# Design review of a minibinder against RNA 2',3'-cyclic phosphodiesterase

The target, an RNA 2',3'-cyclic phosphodiesterase from Alphaproteobacteria: MFRLFVGIPFPVSVQASLEGLCHGVPGVRWVQPHSFHMTLRFIGEVDEDVAEDLDAALAGIHAPRFMMALSGVGCFDKRNKVKALWAGADKSSPLMHLFGKVESAVVRAGMPPEPRKFKPHVTLARSRNLSLEQAAPFLESRSQYLSEAFEVSRFTLFRSHLSREGAFYEPLAEYPLT

The starting design, a 76-residue helical minibinder: SFDPIKVVKKYGIKTKEQLLDFYEYTLYMDFPVDSPGNVENILEKARKMTYEEIARKLASQMTPELFYVIIEDYSQ

Structure prediction before any mutation:
Amino acid sequence: MFRLFVGIPFPVSVQASLEGLCHGVPGVRWVQPHSFHMTLRFIGEVDEDVAEDLDAALAGIHAPRFMMALSGVGCFDKRNKVKALWAGADKSSPLMHLFGKVESAVVRAGMPPEPRKFKPHVTLARSRNLSLEQAAPFLESRSQYLSEAFEVSRFTLFRSHLSREGAFYEPLAEYPLT
Amino acid sequence: SFDPIKVVKKYGIKTKEQLLDFYEYTLYMDFPVDSPGNVENILEKARKMTYEEIARKLASQMTPELFYVIIEDYSQ
């Protein structure tokens, strides 16, 4: 079984920029810089035959390269318990186009359609018991975050590996944009 | 032999509600799943399962060694 997702990796300079945000909140687990990514489509557990079908479908995508910058921060919460802190990005036309191409390809490969709206983000931290009040200083002080602009020239099919040291994402295939 | 039902009970996860909270925790450890929509959809499906079915599903997603690491981290 393969635990898969489709995402955008970041250059080292953007990883360092994001790492600069990762402080000053007690009790969270910060993402390692080499693990930063933007998920385009979560797939979950599939067998090898389905993974090969997904690879073939994703390889057929044609979409243009584009520039992106990460901006602002936010959180996902449930009942005032913060589950994740993230850096955001705008829903630019080329990002939304790539998202749509990936979604269509993944559905053609046999995956159910994603029912939720795409919210572009890069997870910075996870938390079990962080309150919104405890997260507020982070959100307020970093609200003006802006990364350098960078080129999105490819997207990646990742296999997720969980270990004692945290998550590790193995790139199974990379797909160039044009 | 690894018995996920015995393990979750050993760590004080005795009700379906508690087990769903642990399941949610495991989903947020996998950053691609941590979007609200993905987590919500997975938990809605799990709410229709029995306690035992949820425990077995969680165990099927990782090695026994990793299951122990995660449940120990959750329980701290």

The target site spanned strands and loops rich in positive charge, including R3, R29, K78, K83, R116, R126, R128 and R164. The target also offered polar groups at H37, T39, H121 and T123, and hydrophobic surface at F42, F76 and L162. The binder met it mainly with helices 2, 3 and 5 and the loop after helix 2.

All structures and binding effects were a prediction model's estimates, presumably reasonable but never measured. Each candidate was made by substitution in the current lead, the best binder design up to that point.

1. N to D at position 38 changed a helix 3 residue that rested against target F42. The variant was predicted to bind about as strongly as the starting design, which remained the current lead. D38 kept that contact and formed a salt bridge with target R116, but repulsion from nearby target E114 may have offset the gain.

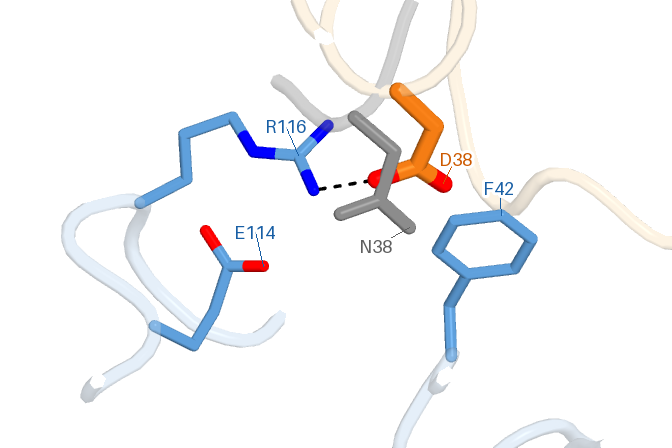
N to D at position 38, with the old side chain in gray, the new one in orange, and target F42, E114 and R116 in blue. Each close-up shows one of several predicted models, with close polar atoms joined by dashes; the description keeps to bonds found in a majority of the models.

2. D to P at position 30 replaced a helix 2 residue salt-bridged to target R3. This was a predicted downgrade to binding and was dropped. The complex could not be modelled reliably, so its contacts were unknown. Proline lacks a backbone NH and may have distorted the helix.

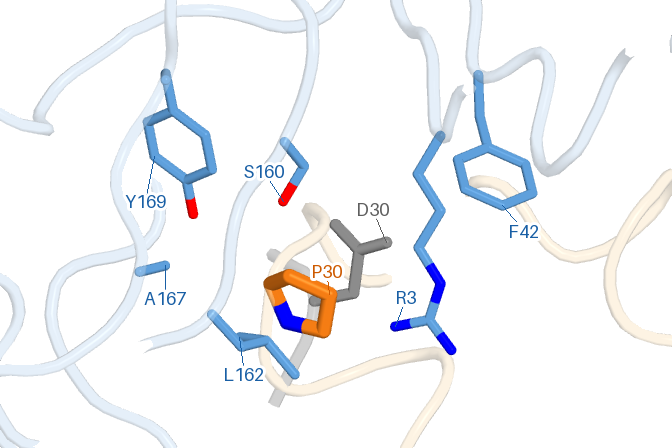
D to P at position 30, with target R3, F42, L162 and Y169.

3. Q to F at position 61 altered a helix 4 residue lying against target E45. Predicted affinity was retained, and the current lead stood. F61 also reached target M1 and R3, while binder Y23 and T26 gained hydrogen bonds to target E45 and R3, respectively. The added contacts brought no evident benefit.

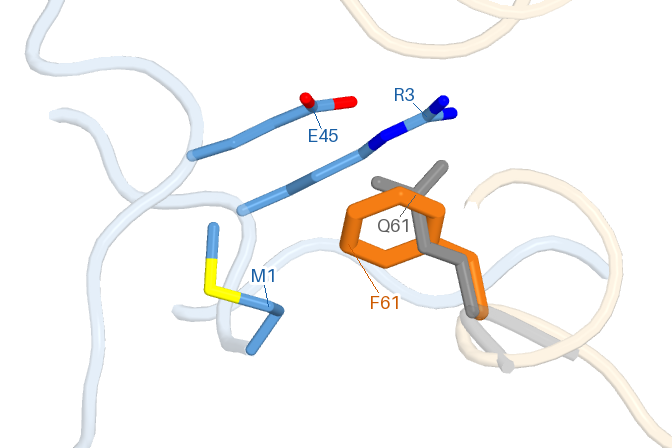
Q to F at position 61, with target M1, R3 and E45 and the old binder laid onto the new pose.

4. D to W at position 73 replaced a helix 5 residue salt-bridged to target R29. Of the current lead and this candidate, neither was the better predicted binder, so D73 stayed. W73 lay against target R29 and R164, and contact between its ring and these arginines may have compensated for the lost charge pair.

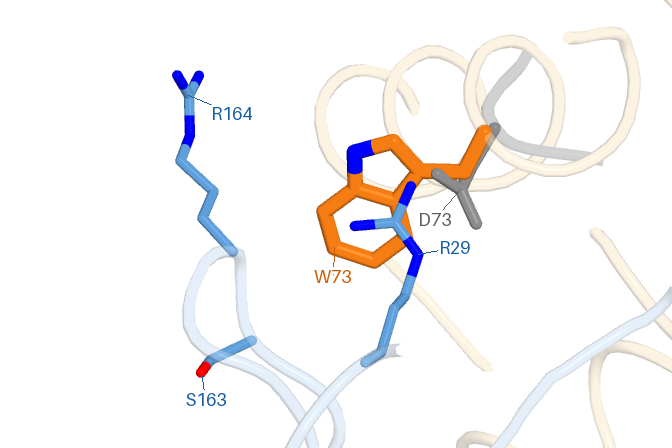
D to W at position 73, with target R29, S163 and R164.

5. G to W at position 37 added bulk in helix 3, where glycine had only grazed target R116. Computed affinity held steady, and the substitution was not kept. W37 reached target P115 and R116, suggesting that covering more of this loop was worth little.

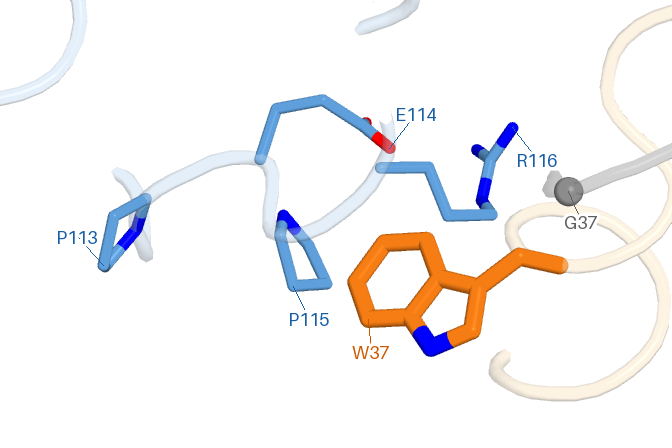
G to W at position 37, with target P113, E114, P115 and R116.

6. D to Y at position 30 came together with N to D at position 38. D30 had paired with target R3, and N38 had touched target F42. The combination shifted predicted binding very favorably and became the current lead. The binder settled into a different pose, with Y30 contacting and hydrogen-bonding to target R29 and D38 bridging to target R116. Binder M29 gained contact with target S127 and R128 and a backbone hydrogen bond to target R29. Since D38 alone had been neutral, the gain probably required Y30, perhaps through the reseating of helix 2, although D38 may have helped in the new pose.

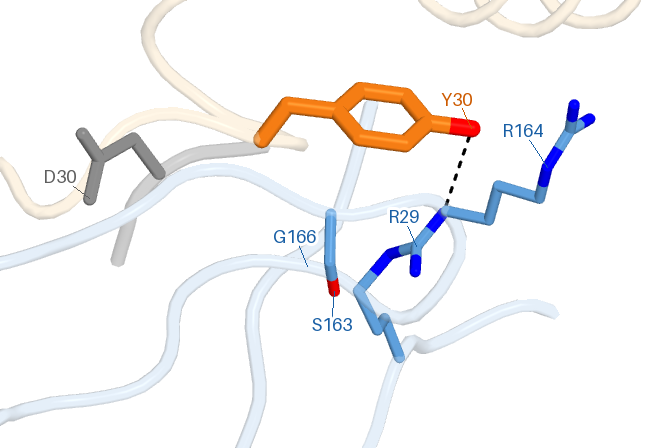
D to Y at position 30, with target R29, S163, R164 and G166 and the old binder laid onto the new pose.

7. Y to F at position 25 removed the hydroxyl from a helix 2 ring resting on target R128. The variant was predicted to bind more strongly and became the current lead. F25 kept the same partner, and binder D73 regained its salt bridge to target R29. That bridge had been replaceable in candidate 4, so the contacts did not clearly explain the gain. The hydroxyl may have been costly to desolvate.

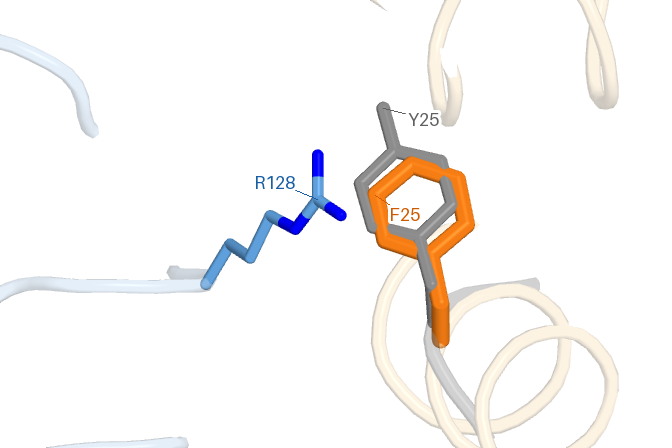
Y to F at position 25, with target R128.

8. D to L at position 38 removed the acid that touched target F42 and paired with target R116 near E114. It amounted to a downgrade in modelled binding, so D38 stayed. L38 made only glancing contact with those residues. With asparagine and aspartate comparable earlier, this charged neighborhood seemed to suit a small polar side chain better than a hydrophobic one.

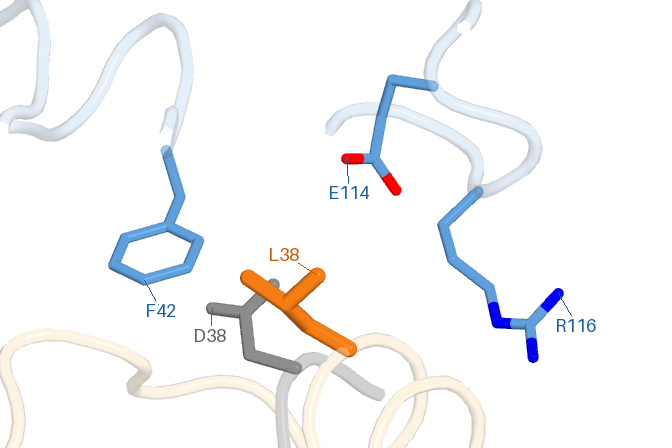
D to L at position 38, with target F42, E114 and R116.

9. M to S at position 29 shortened a helix 2 side chain nestled among target R29, R126, S127 and R128. Predicted affinity was greatly diminished, and the current lead stood. S29 kept only the backbone hydrogen bond to target R29, and binder Y30 and D73 lost their hold on that arginine. Serine was probably too short to fill the space methionine had occupied.

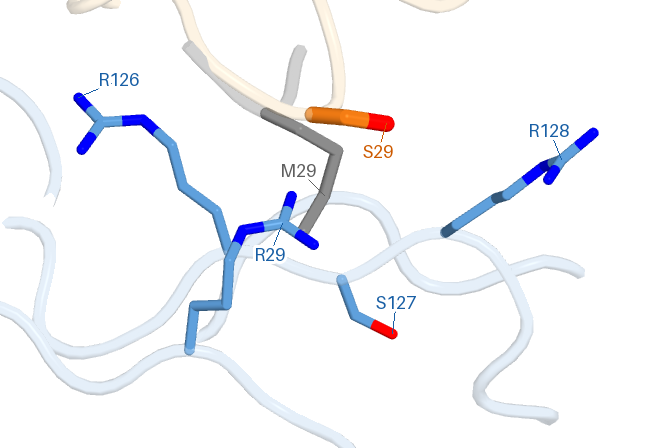
M to S at position 29, with target R29, R126, S127 and R128.

10. M to E at position 29 put an acid where methionine touched the same arginine-rich patch. Of the two designs, the current lead was by far the better predicted binder and was kept. The candidate gave no dependable pose to inspect. Despite its positive charge, the patch may have needed nonpolar contact along the arginine stems, which a carboxylate supplies poorly.

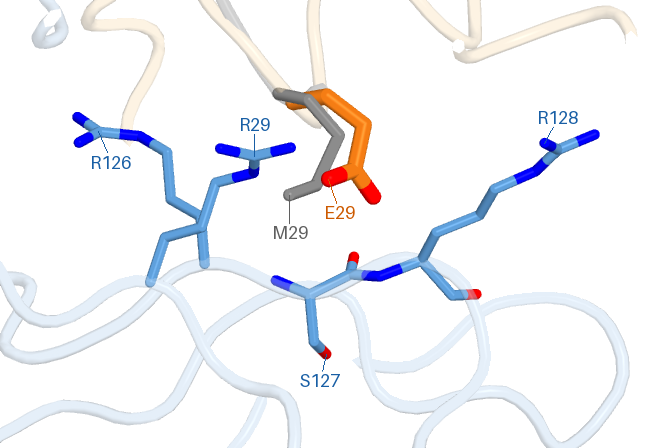
M to E at position 29, with target R29, R126, S127 and R128.

11. F to Y at position 31 was combined with I to L at position 42. Binder F31, in helix 2, had touched target R3 and L162, and binder I42, in helix 3, had touched target F42. Computed affinity declined, and both substitutions were dropped. The new residues kept the same partners, so the contacts neither explained the loss nor assigned it to either substitution.

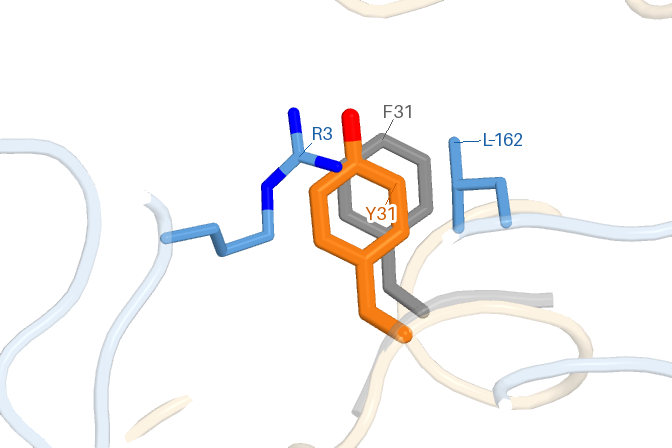
F to Y at position 31, with target R3 and L162.

12. D to Q at position 34 was paired with Q to H at position 61. Loop residue D34 had hydrogen-bonded to target T39 and H121, while Q61 had contacted target R3 and E45. The pair shifted predicted binding unfavorably and was not kept. Q34 held a backbone hydrogen bond to target H121 but lost the side-chain bonds, whereas H61 bonded to target E45 and, through its backbone, target R3. Losing the short aspartate's fit was a plausible cause, but neither substitution was tried alone.

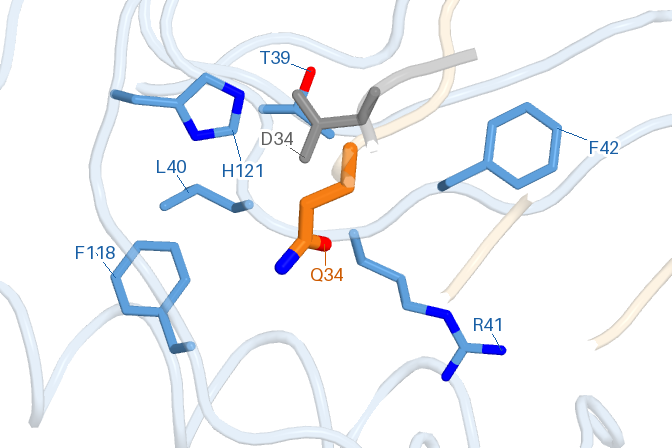
D to Q at position 34, with target T39, F42 and H121.

13. P to G at position 32 removed a loop side chain that touched target R3, S160, A167 and Y169. The variant was predicted to bind more strongly and became the current lead. G32 made a backbone hydrogen bond to target R126, and binder D34 gained a salt bridge to that arginine and a hydrogen bond to target T123. Glycine's flexibility probably let the loop seat better, outweighing the hydrogen bonds that binder M29 and Y30 lost to target R29.

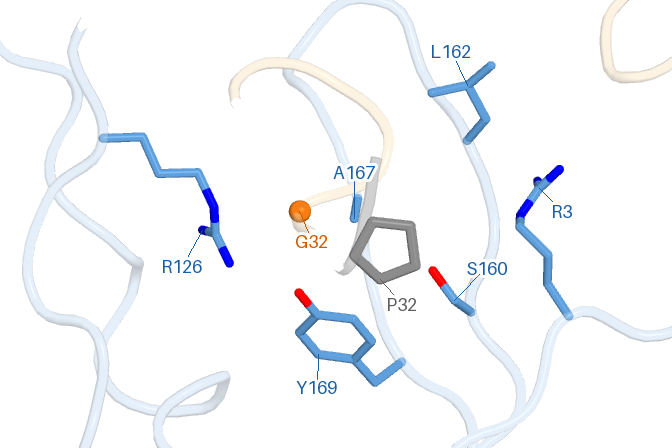
P to G at position 32, with target R3, R126, S160, A167 and Y169.

14. V to D at position 69 changed a helix 5 residue leaning on target R164. It proved neutral for modelled binding and was not carried forward. D69 added a salt bridge to that arginine, perhaps worth little in competition with water.

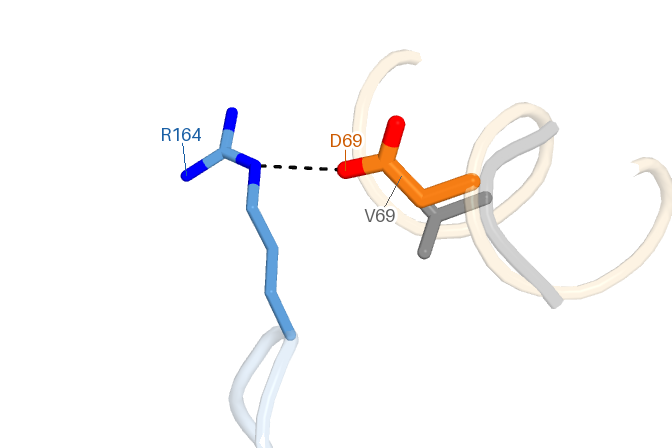
V to D at position 69, with target R164.

15. L to I at position 66 reshaped a helix 5 side chain touching target L162, S163 and R164. Predicted affinity was retained, and the current lead stood. I66 lost target R164 but kept the other contacts, suggesting that either isomer covered this patch adequately.

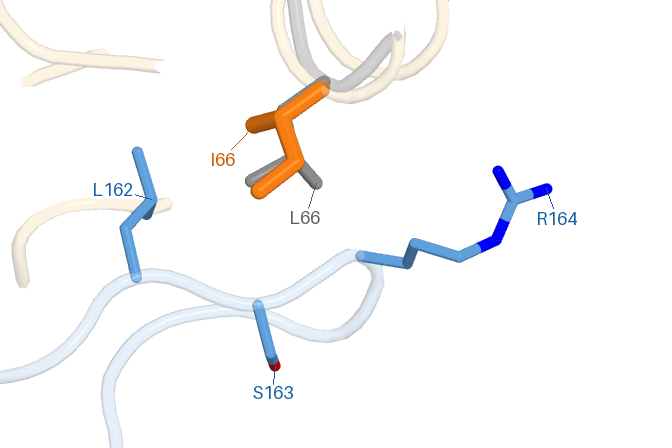
L to I at position 66, with target L162, S163 and R164.

16. D to N at position 73 neutralized the acid paired with target R29. Neither this candidate nor the current lead was the better predicted binder, so D73 stayed. N73 only brushed target R128, while binder M29 and Y30 recovered their hydrogen bonds to target R29. The salt bridge again appeared replaceable.

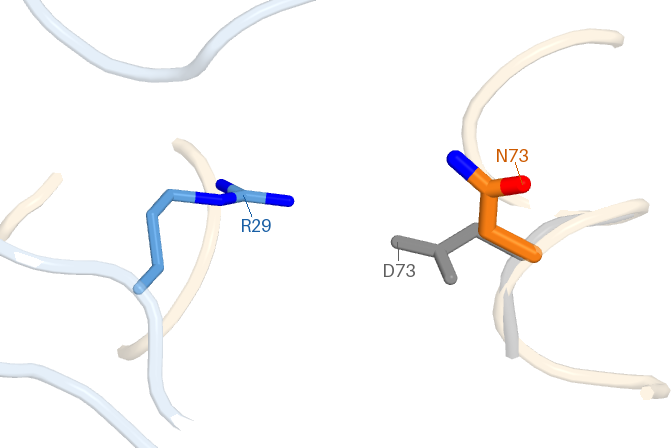
D to N at position 73, with target R29.

17. Q to V at position 61 shortened the residue lying against target E45. Computed affinity held steady, and the current lead was unchanged. V61 scarcely reached target R3, E45 and L162. With phenylalanine also neutral here, the position seemed to contribute little.

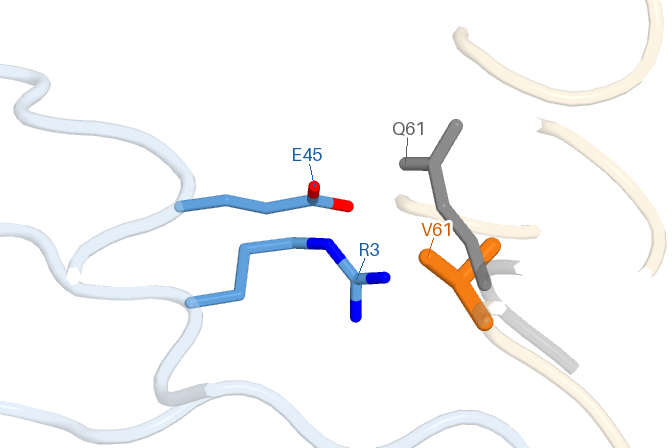
Q to V at position 61, with target R3 and E45.

The best design overall was candidate 13, which carried F25, Y30, G32 and D38. It was predicted to bind far better than the starting design, with a confidently modelled interface.

Its sequence: SFDPIKVVKKYGIKTKEQLLDFYEFTLYMYFGVDSPGDVENILEKARKMTYEEIARKLASQMTPELFYVIIEDYSQ

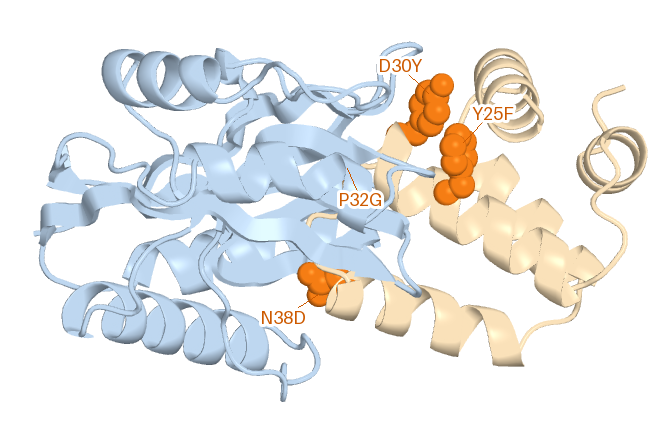
The final complex, with the target in pale blue, the binder in pale orange, and side chains that differ from the start as orange spheres.

The predictions favored an interface carried by the binder's helix 2 and the following loop. In the helix, they preferred phenylalanine at position 25 against target R128 and a long, nonpolar methionine at 29 among target R29, R126 and S127. The favored design also had aromatics at 30 and 31 against target L162, with the backbone of Y30 hydrogen-bonded to that of target A167. Beyond the helix, it had a flexible glycine at 32, an aspartate at 34 bonded to target H37, T39, T123 and R126, and a small polar residue at 38 near target R116.

The predictions argued against serine or glutamate at binder position 29 above all, and also against proline at 30, leucine at 38, and the pairs Y31 with L42 and Q34 with H61. Positions 37, 61, 66, 69 and 73 tolerated the single substitutions tried without benefiting from them. Although the site was strongly basic, simply adding an acid beside a target arginine never improved predicted binding on its own.